# Designing a minibinder against a DUF721 protein

The target was the DUF721 domain-containing protein from Luteibaculum oceani.

Target sequence: MLFTLSIKRQNSEPLGAVIKRLLKAYRLNDKYYKVAIEEEWKQLMGPLITKHTESIYYKEGKLVIKLSSAVLRQELSFGKEKIMRSINKALGEPIIKTVELR

Starting binder sequence: MSLREIIERLERQEAEAPREEALKMLEVFAEAMWEALETFAEGEAEGEPSREEAAEFILSLAILYFRYRRHLRRLEAAAGEGEGQ

Here is the predicted structure of the unmutated complex.
Amino acid sequence: MLFTLSIKRQNSEPLGAVIKRLLKAYRLNDKYYKVAIEEEWKQLMGPLITKHTESIYYKEGKLVIKLSSAVLRQELSFGKEKIMRSINKALGEPIIKTVELR
Amino acid sequence: MSLREIIERLERQEAEAPREEALKMLEVFAEAMWEALETFAEGEAEGEPSREEAAEFILSLAILYFRYRRHLRRLEAAAGEGEGQ
């Protein structure tokens, strides 16, 4: 609990770095990335695919997306690497290492 | 204006807002973020808040920061400024 000494406006550290350090110190990384990934998934895929998205799970680099349509699941499985790259690019860091569609 | 209200306004203006107005709102947001962080740090030095309250605050702040960064990226893309990093 000593971040007080490292959080000052006159510090050259940007806001993003401070936020990331706090997320790590409070063990909130997976929770934060899950929310951010959910938002990017909705933006990337649009309303149709979002409607068929039953759940999103993220932990320690593993992204699991459950879809209610077998056709969508098969179609999207061909683009798993592109999905991973697009979301990682939007987040600004490579936090997704694997993608699983269920 | 609260951090949440600023973000909601930016989200409503995202596609059609004048670039100058949107950039001013982002500046207001960044200042509010720094003020919130400074207030939080002062509270921690005094032993407040609890670990759970701190975690809740930090997560909420991080989500708002993510939305701020998303709006900034969209503004930069729409303006065609700045090539690559």

All structures, and all judgments of whether a substitution improved, reduced or preserved binding, came from computation rather than measurement.

## Contacts along the two binder helices

The first round put asparagine in place of both Pro18 and Ala30, and valine in place of Glu38, in the binder's first helix. Pro18 had no steady target contact, Ala30 grazed target Leu15, and Glu38 formed a salt bridge with target Arg9. Predicted binding improved, and all three substitutions were kept. Asn30 rested against Leu15, while Val38 gave up the salt bridge. Closer packing may have helped, but no single substitution could be credited.

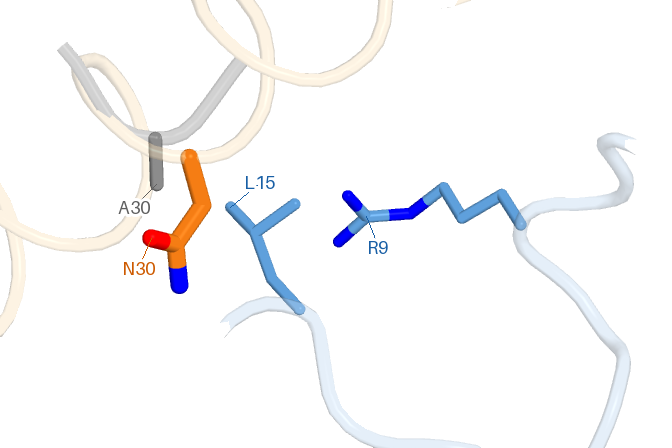
Asparagine (orange) in place of Ala30 (gray), with target Arg9 and Leu15 (blue). The close-ups each come from a single predicted structure, whose polar contacts are dashed; a bond that most other predictions lack is treated as absent in the text.

In the second helix, valine was tried in place of Ile63 and glutamate in place of Phe66. Ile63 had touched target Tyr32 and Val35, while Phe66 covered target Gly16, Ile19, Lys20 and Tyr32. Predicted binding was reduced, and both substitutions were dropped. Val63 scarcely reached its partners. Glu66 hydrogen-bonded to Tyr32 but lay near target Glu40, so lost hydrophobic packing and charge repulsion probably both contributed.

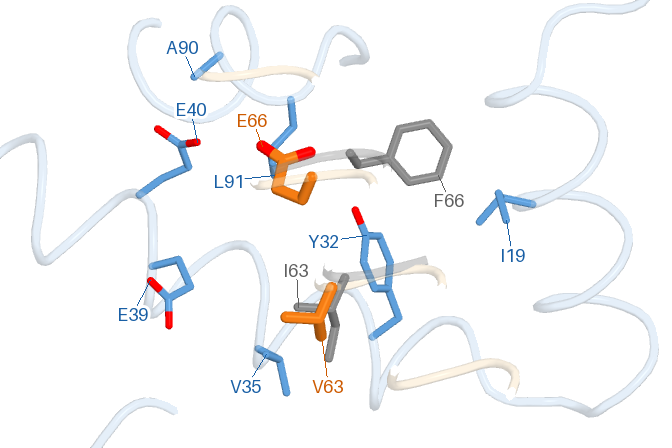
Glutamate in place of Phe66 and valine in place of Ile63, with target Ile19, Tyr32, Val35 and Glu40.

Next came isoleucine in place of Met33 and valine in place of Glu44. Met33 had lain against target Leu15, and Glu44 had hydrogen-bonded to target Tyr26 and the backbone of target Leu2 and Phe3. The pair improved predicted binding and became part of the best design so far. Ile33 kept the Leu15 contact, Val44 met target Leu5, and binder Phe40 settled against Tyr26. The added nonpolar contact may have outweighed the lost hydrogen bonds, though neither substitution was tested alone.

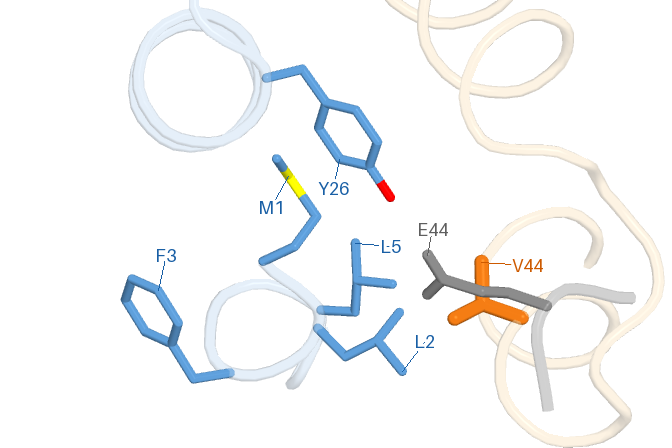
Valine in place of Glu44, with target Leu2, Phe3, Leu5 and Tyr26.

The fourth round placed arginine in place of Glu31, which had a salt bridge with target Arg9, and glutamate in place of Ala45, which had no steady partner. Predicted binding was essentially unchanged, and neither was adopted. Arg31 made no lasting contact, binder Trp34 also lost Arg9, and Glu45 only brushed target Met1 and Thr4. The salt bridge therefore seemed dispensable, as such pairs often are when water competes for them.

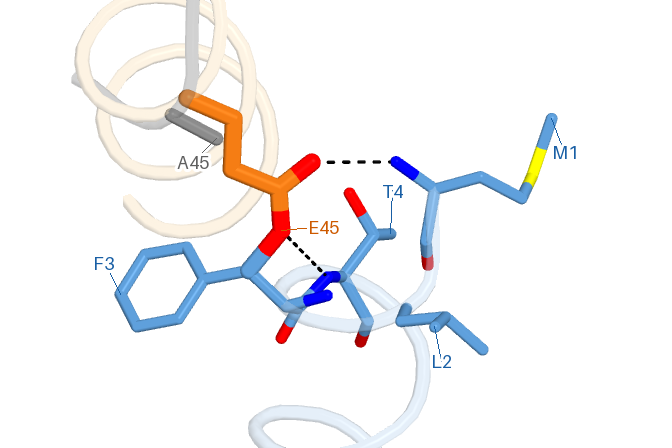
Glutamate in place of Ala45, with target Met1, Leu2, Phe3 and Thr4.

## The hydrophobic patch at target Leu23

Methionine was then put back in place of Ile33, beside target Leu15, together with isoleucine in place of Ala62, which sat against target Leu23 and Tyr32. Predicted binding was greatly reduced, and the pair was discarded. The complex could not be modelled reliably, leaving no contacts to interpret. Because earlier designs had accommodated Met33, the likelier cause was a branched side chain crowding a space suited to alanine.

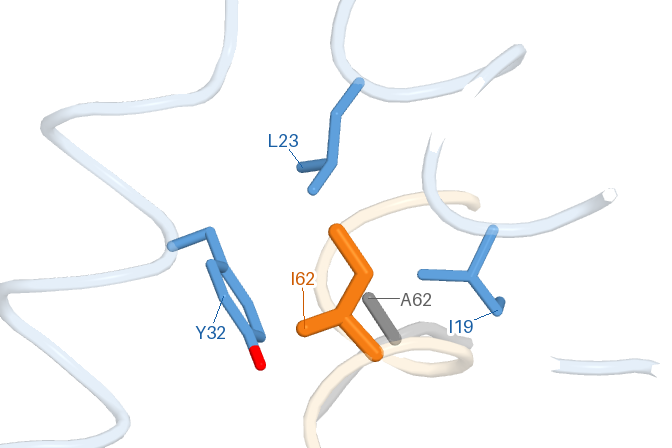
Isoleucine in place of Ala62, with target Ile19, Leu23 and Tyr32.

The sixth round combined leucine in place of Ile58 with phenylalanine in place of Arg67. Ile58 had nestled among target Leu22, Leu23, Tyr26 and Leu28, and Arg67 had formed a salt bridge with target Glu39. A large reduction in predicted binding ruled the pair out. Leu58 no longer reached Leu23, and Phe67 touched Glu39 without balancing its charge. Either the altered shape or the missing salt bridge could have been responsible.

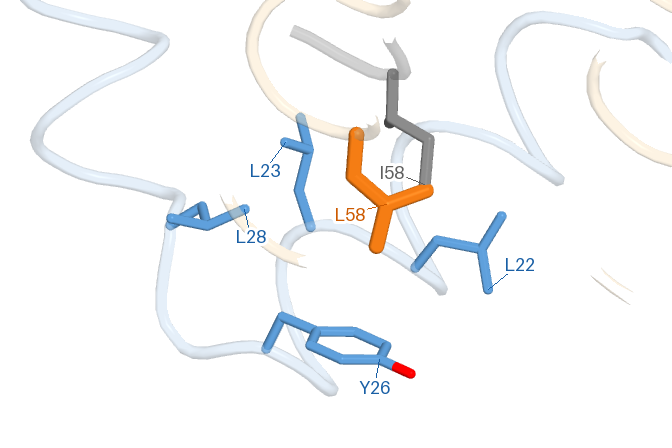
Leucine in place of Ile58, with target Leu22, Leu23, Tyr26 and Leu28.

## The rim of the first helix and target Tyr26

Proline in place of Val28 and glutamate in place of Ala45 altered two positions without steady target contacts. Predicted binding was about unchanged, and the best design so far stayed as it was. Neither new residue engaged the target, which probably explained the tolerance, although proline usually strains a helix.

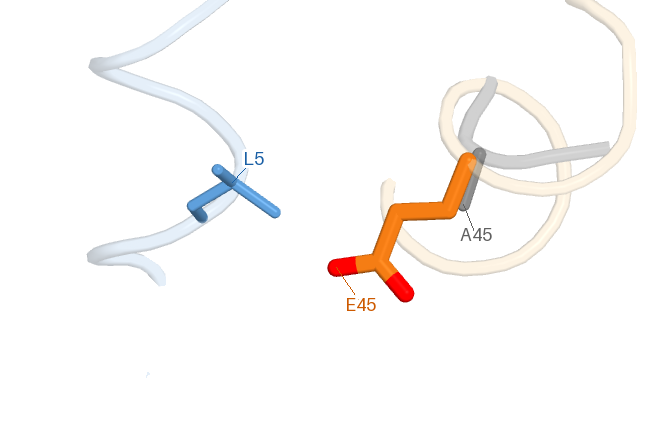
Glutamate in place of Ala45, with target Leu5.

The eighth round introduced arginine in place of Glu42 and glutamate in place of both Val44 and Ala45. Of these, only Val44 had a steady partner, target Leu5. The set reduced predicted binding and was not kept. None of the new residues held a contact, and binder Phe40 lost target Tyr26. Weaker packing at this rim was a plausible cause.

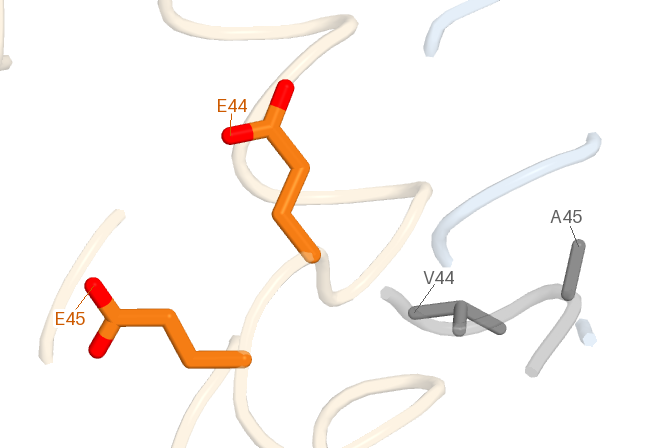
Glutamate in place of Val44 and Ala45, with the old binder laid onto the new pose and no target residue near enough to draw.

Leucine in place of Ala54 was next paired with tyrosine in place of Ile58. Both original residues had touched target Tyr26, and Ile58 also met target Leu22, Leu23 and Leu28. Predicted binding was sharply reduced, so both were rejected. Leu54 still touched Tyr26, but Tyr58 lost Leu23 and Leu28, and binder Phe40 parted from Tyr26. The larger side chains probably fitted this closely packed surface poorly.

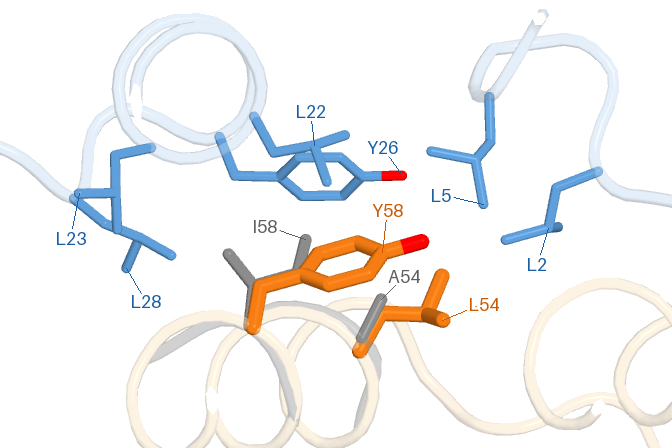
Tyrosine in place of Ile58 and leucine in place of Ala54, with target Leu22, Leu23, Tyr26 and Leu28.

The tenth round put alanine in place of Leu37, which lay against target Ile7, and arginine in place of Phe40, the partner of target Tyr26. This greatly reduced predicted binding, and neither was retained. Ala37 only skimmed target Leu22, Arg40 hardly reached Tyr26, and binder Glu31 lost its salt bridge. Removing two large hydrophobic side chains likely loosened the first helix's packing against the target.

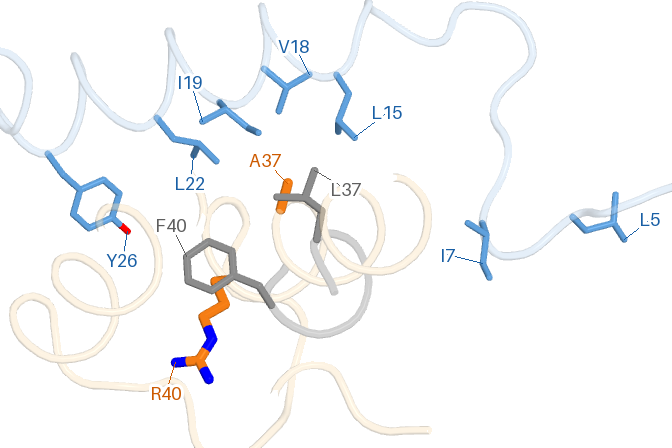
Alanine in place of Leu37 and arginine in place of Phe40, with target Ile7, Leu22 and Tyr26.

Proline in place of Val28 returned, now with glutamate in place of both Val44 and Ala45. Only Val44 had steadily touched the target, at Leu5. Predicted binding was greatly reduced, and the set was dropped. The glutamates made glancing contacts near target Thr4, while binder Ile58, Phe66 and Arg70 lost contacts with target Leu23, Gly16 and Tyr32, respectively. Only Glu44 distinguished this design from that of the seventh round, so valine appeared to matter in this background.

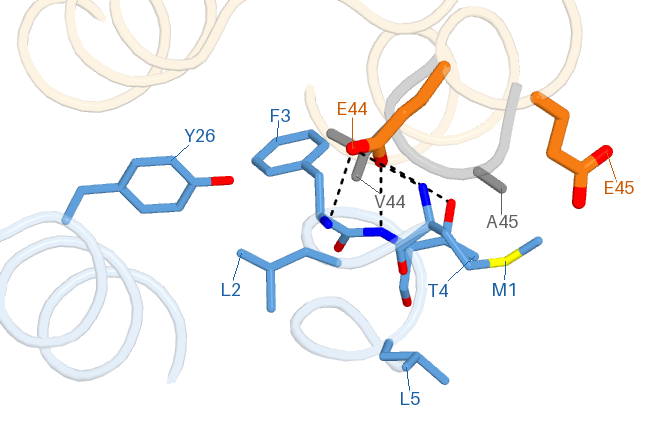
Glutamate in place of Val44 and Ala45, with target Phe3, Thr4, Leu5 and Tyr26.

The twelfth round again used glutamate in place of Val44 and Ala45, adding methionine in place of Gly43, which had no steady target contact. Predicted binding was roughly unchanged, and nothing was carried forward. Met43 found no partner and Glu45 brushed target Leu5, but Glu44 hydrogen-bonded to target Tyr26. That bond may have offset valine's lost packing against Leu5, suggesting that the cost of glutamate here depended on its neighbours.

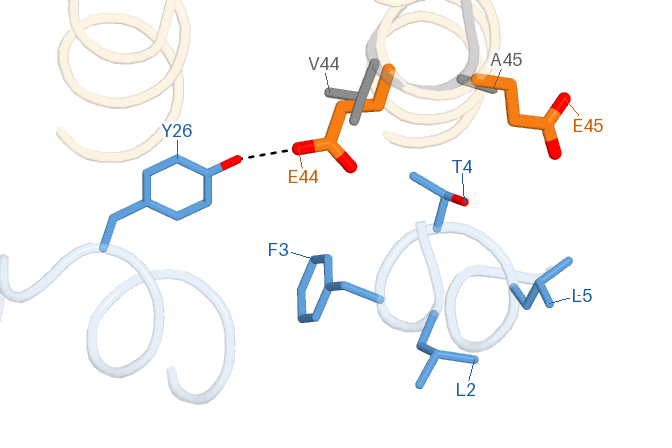
Glutamate in place of Val44 and Ala45, with target Leu2, Thr4, Leu5 and Tyr26.

## The contact around target Arg9

Phenylalanine in place of Trp34 was tested with glutamate in place of Val44. Trp34 had spanned target Ile7, Arg9 and Leu15, while Val44 touched target Leu5. The result was reduced predicted binding, and the pair was set aside. Phe34 retained only Leu15, Glu44 had no steady partner, and binder Phe40 lost target Tyr26. The smaller ring probably covered too little surface, although its effect could not be separated from that of Glu44.

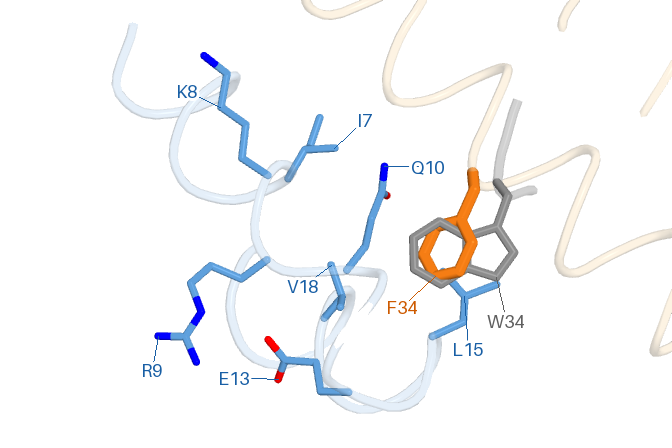
Phenylalanine in place of Trp34, with target Ile7, Arg9 and Leu15.

## The second helix and the target's acidic patch

The fourteenth round brought phenylalanine in place of Ile63 and valine in place of Arg70. Ile63 had rested on target Tyr32 and Val35. Arg70 had formed salt bridges with target Glu39 and Glu40, hydrogen-bonded to Tyr32 and touched target Leu91. Predicted binding was strongly reduced, and neither was kept. Phe63 exchanged Tyr32 for Glu39, and Val70 made no steady contact. Losing arginine's reach and charge was probably costly, though Phe63 may have contributed.

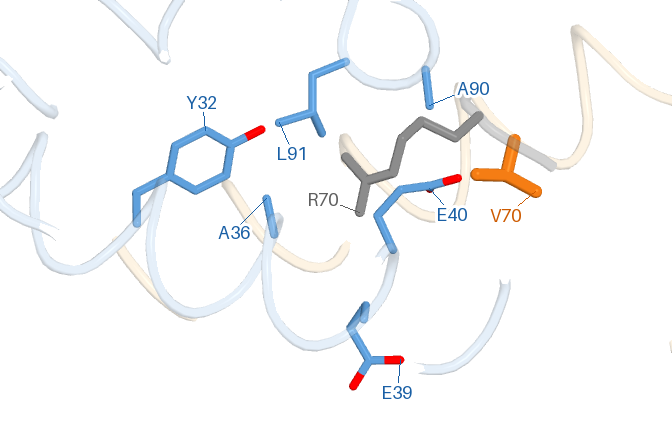
Valine in place of Arg70, with target Tyr32, Glu39, Glu40 and Leu91.

Methionine in place of Phe40 and leucine in place of Ala62 followed. Phe40 had touched target Tyr26, and Ala62 target Leu23 and Tyr32. The pair greatly reduced predicted binding and was discarded. No dependable binding arrangement emerged, so contacts could not explain the result. Both designs that enlarged position 62 had behaved this way, which suggested crowding, although each carried another substitution.

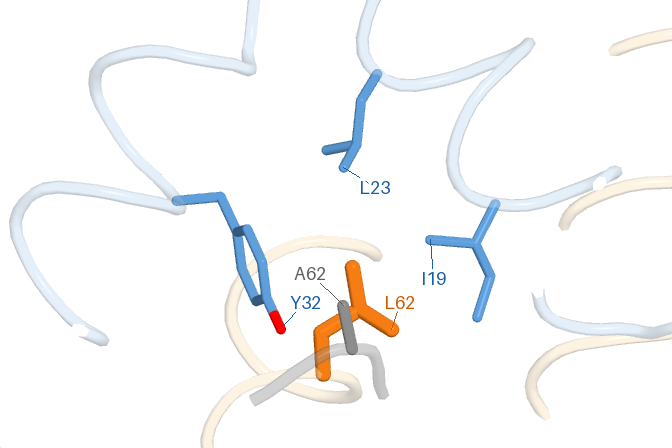
Leucine in place of Ala62, with target Ile19, Leu23 and Tyr32.

The sixteenth round put tyrosine in place of Asn30, leucine in place of Arg51 and phenylalanine in place of Arg70. Asn30 had touched target Leu15, Arg51 had met target Met1 while lying near the like-charged target Arg27, and Arg70 had paired with target Glu39 and Glu40. Predicted binding was greatly reduced, and all three were rejected. The binder shifted, with Tyr30 on Leu15, Leu51 on target Tyr26 and Phe70 on target Gln43. The missing Arg70 salt bridges again offered a likely, though unisolated, cause.

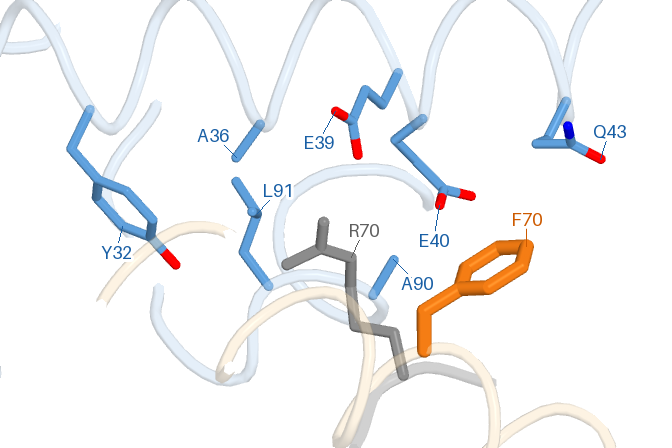
Phenylalanine in place of Arg70, with target Tyr32, Glu39, Glu40 and Gln43.

Leucine in place of Ala54, which touched target Tyr26, was then combined with lysine in place of Arg74, which formed a salt bridge with target Glu40. A large reduction in predicted binding followed, and neither was adopted. Leu54 had no steady contact, Lys74 hydrogen-bonded to target Gln43 instead, and binder Ile58 lost target Leu23. Bulk at position 54 may have disturbed the packing, as suspected in the ninth round, but the lost salt bridge could also have mattered.

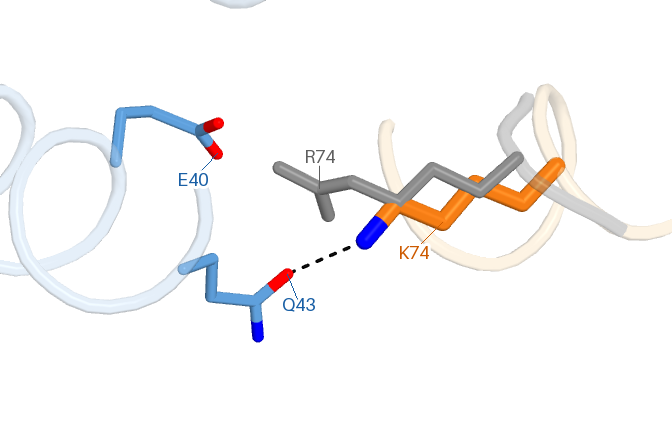
Lysine in place of Arg74, with target Glu40 and Gln43.

## The whole interface

The best design overall came from the third round and carried Asn18, Asn30, Ile33, Val38 and Val44. Its predicted binding was improved over the start, and its interface was modelled with confidence.

Final binder sequence: MSLREIIERLERQEAEANREEALKMLEVFNEAIWEALVTFAEGVAEGEPSREEAAEFILSLAILYFRYRRHLRRLEAAAGEGEGQ

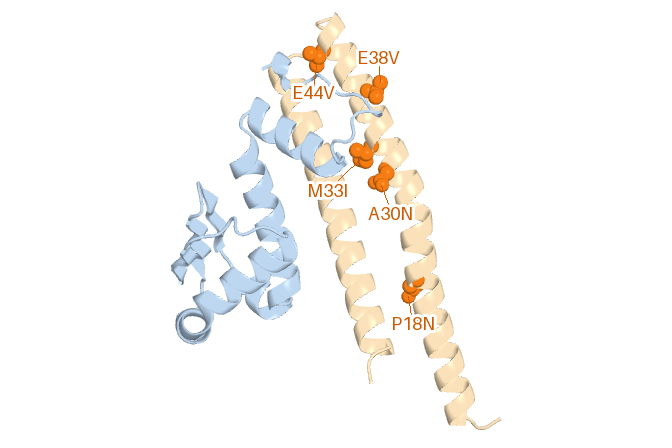
The final complex, with the target pale blue, the binder pale orange and side chains that differ from the start as orange spheres.

The predictions favored a closely fitted hydrophobic core flanked by positive charge, although substitutions always came in groups, so each position's preference remained an inference. On the binder's second helix, this meant small alanines at 54 and 62, isoleucine at 58 against target Leu22, Leu23, Tyr26 and Leu28, and Ile63 and Phe66 around target Tyr32. Arginines at 67, 70 and 74 complemented target Glu39 and Glu40, with Arg70 the most extensively connected.

On the first helix, the predictions favored large hydrophobic side chains at Trp34, Leu37 and Phe40, which together covered target Ile7, Leu15 and Tyr26. Valine at 44 was more dependable than glutamate, while the salt bridges to target Arg9 appeared individually expendable. The changes to avoid were added bulk at binder positions 54, 58 and 62, smaller or charged replacements for the large hydrophobic residues, and loss of the arginines facing the acidic patch.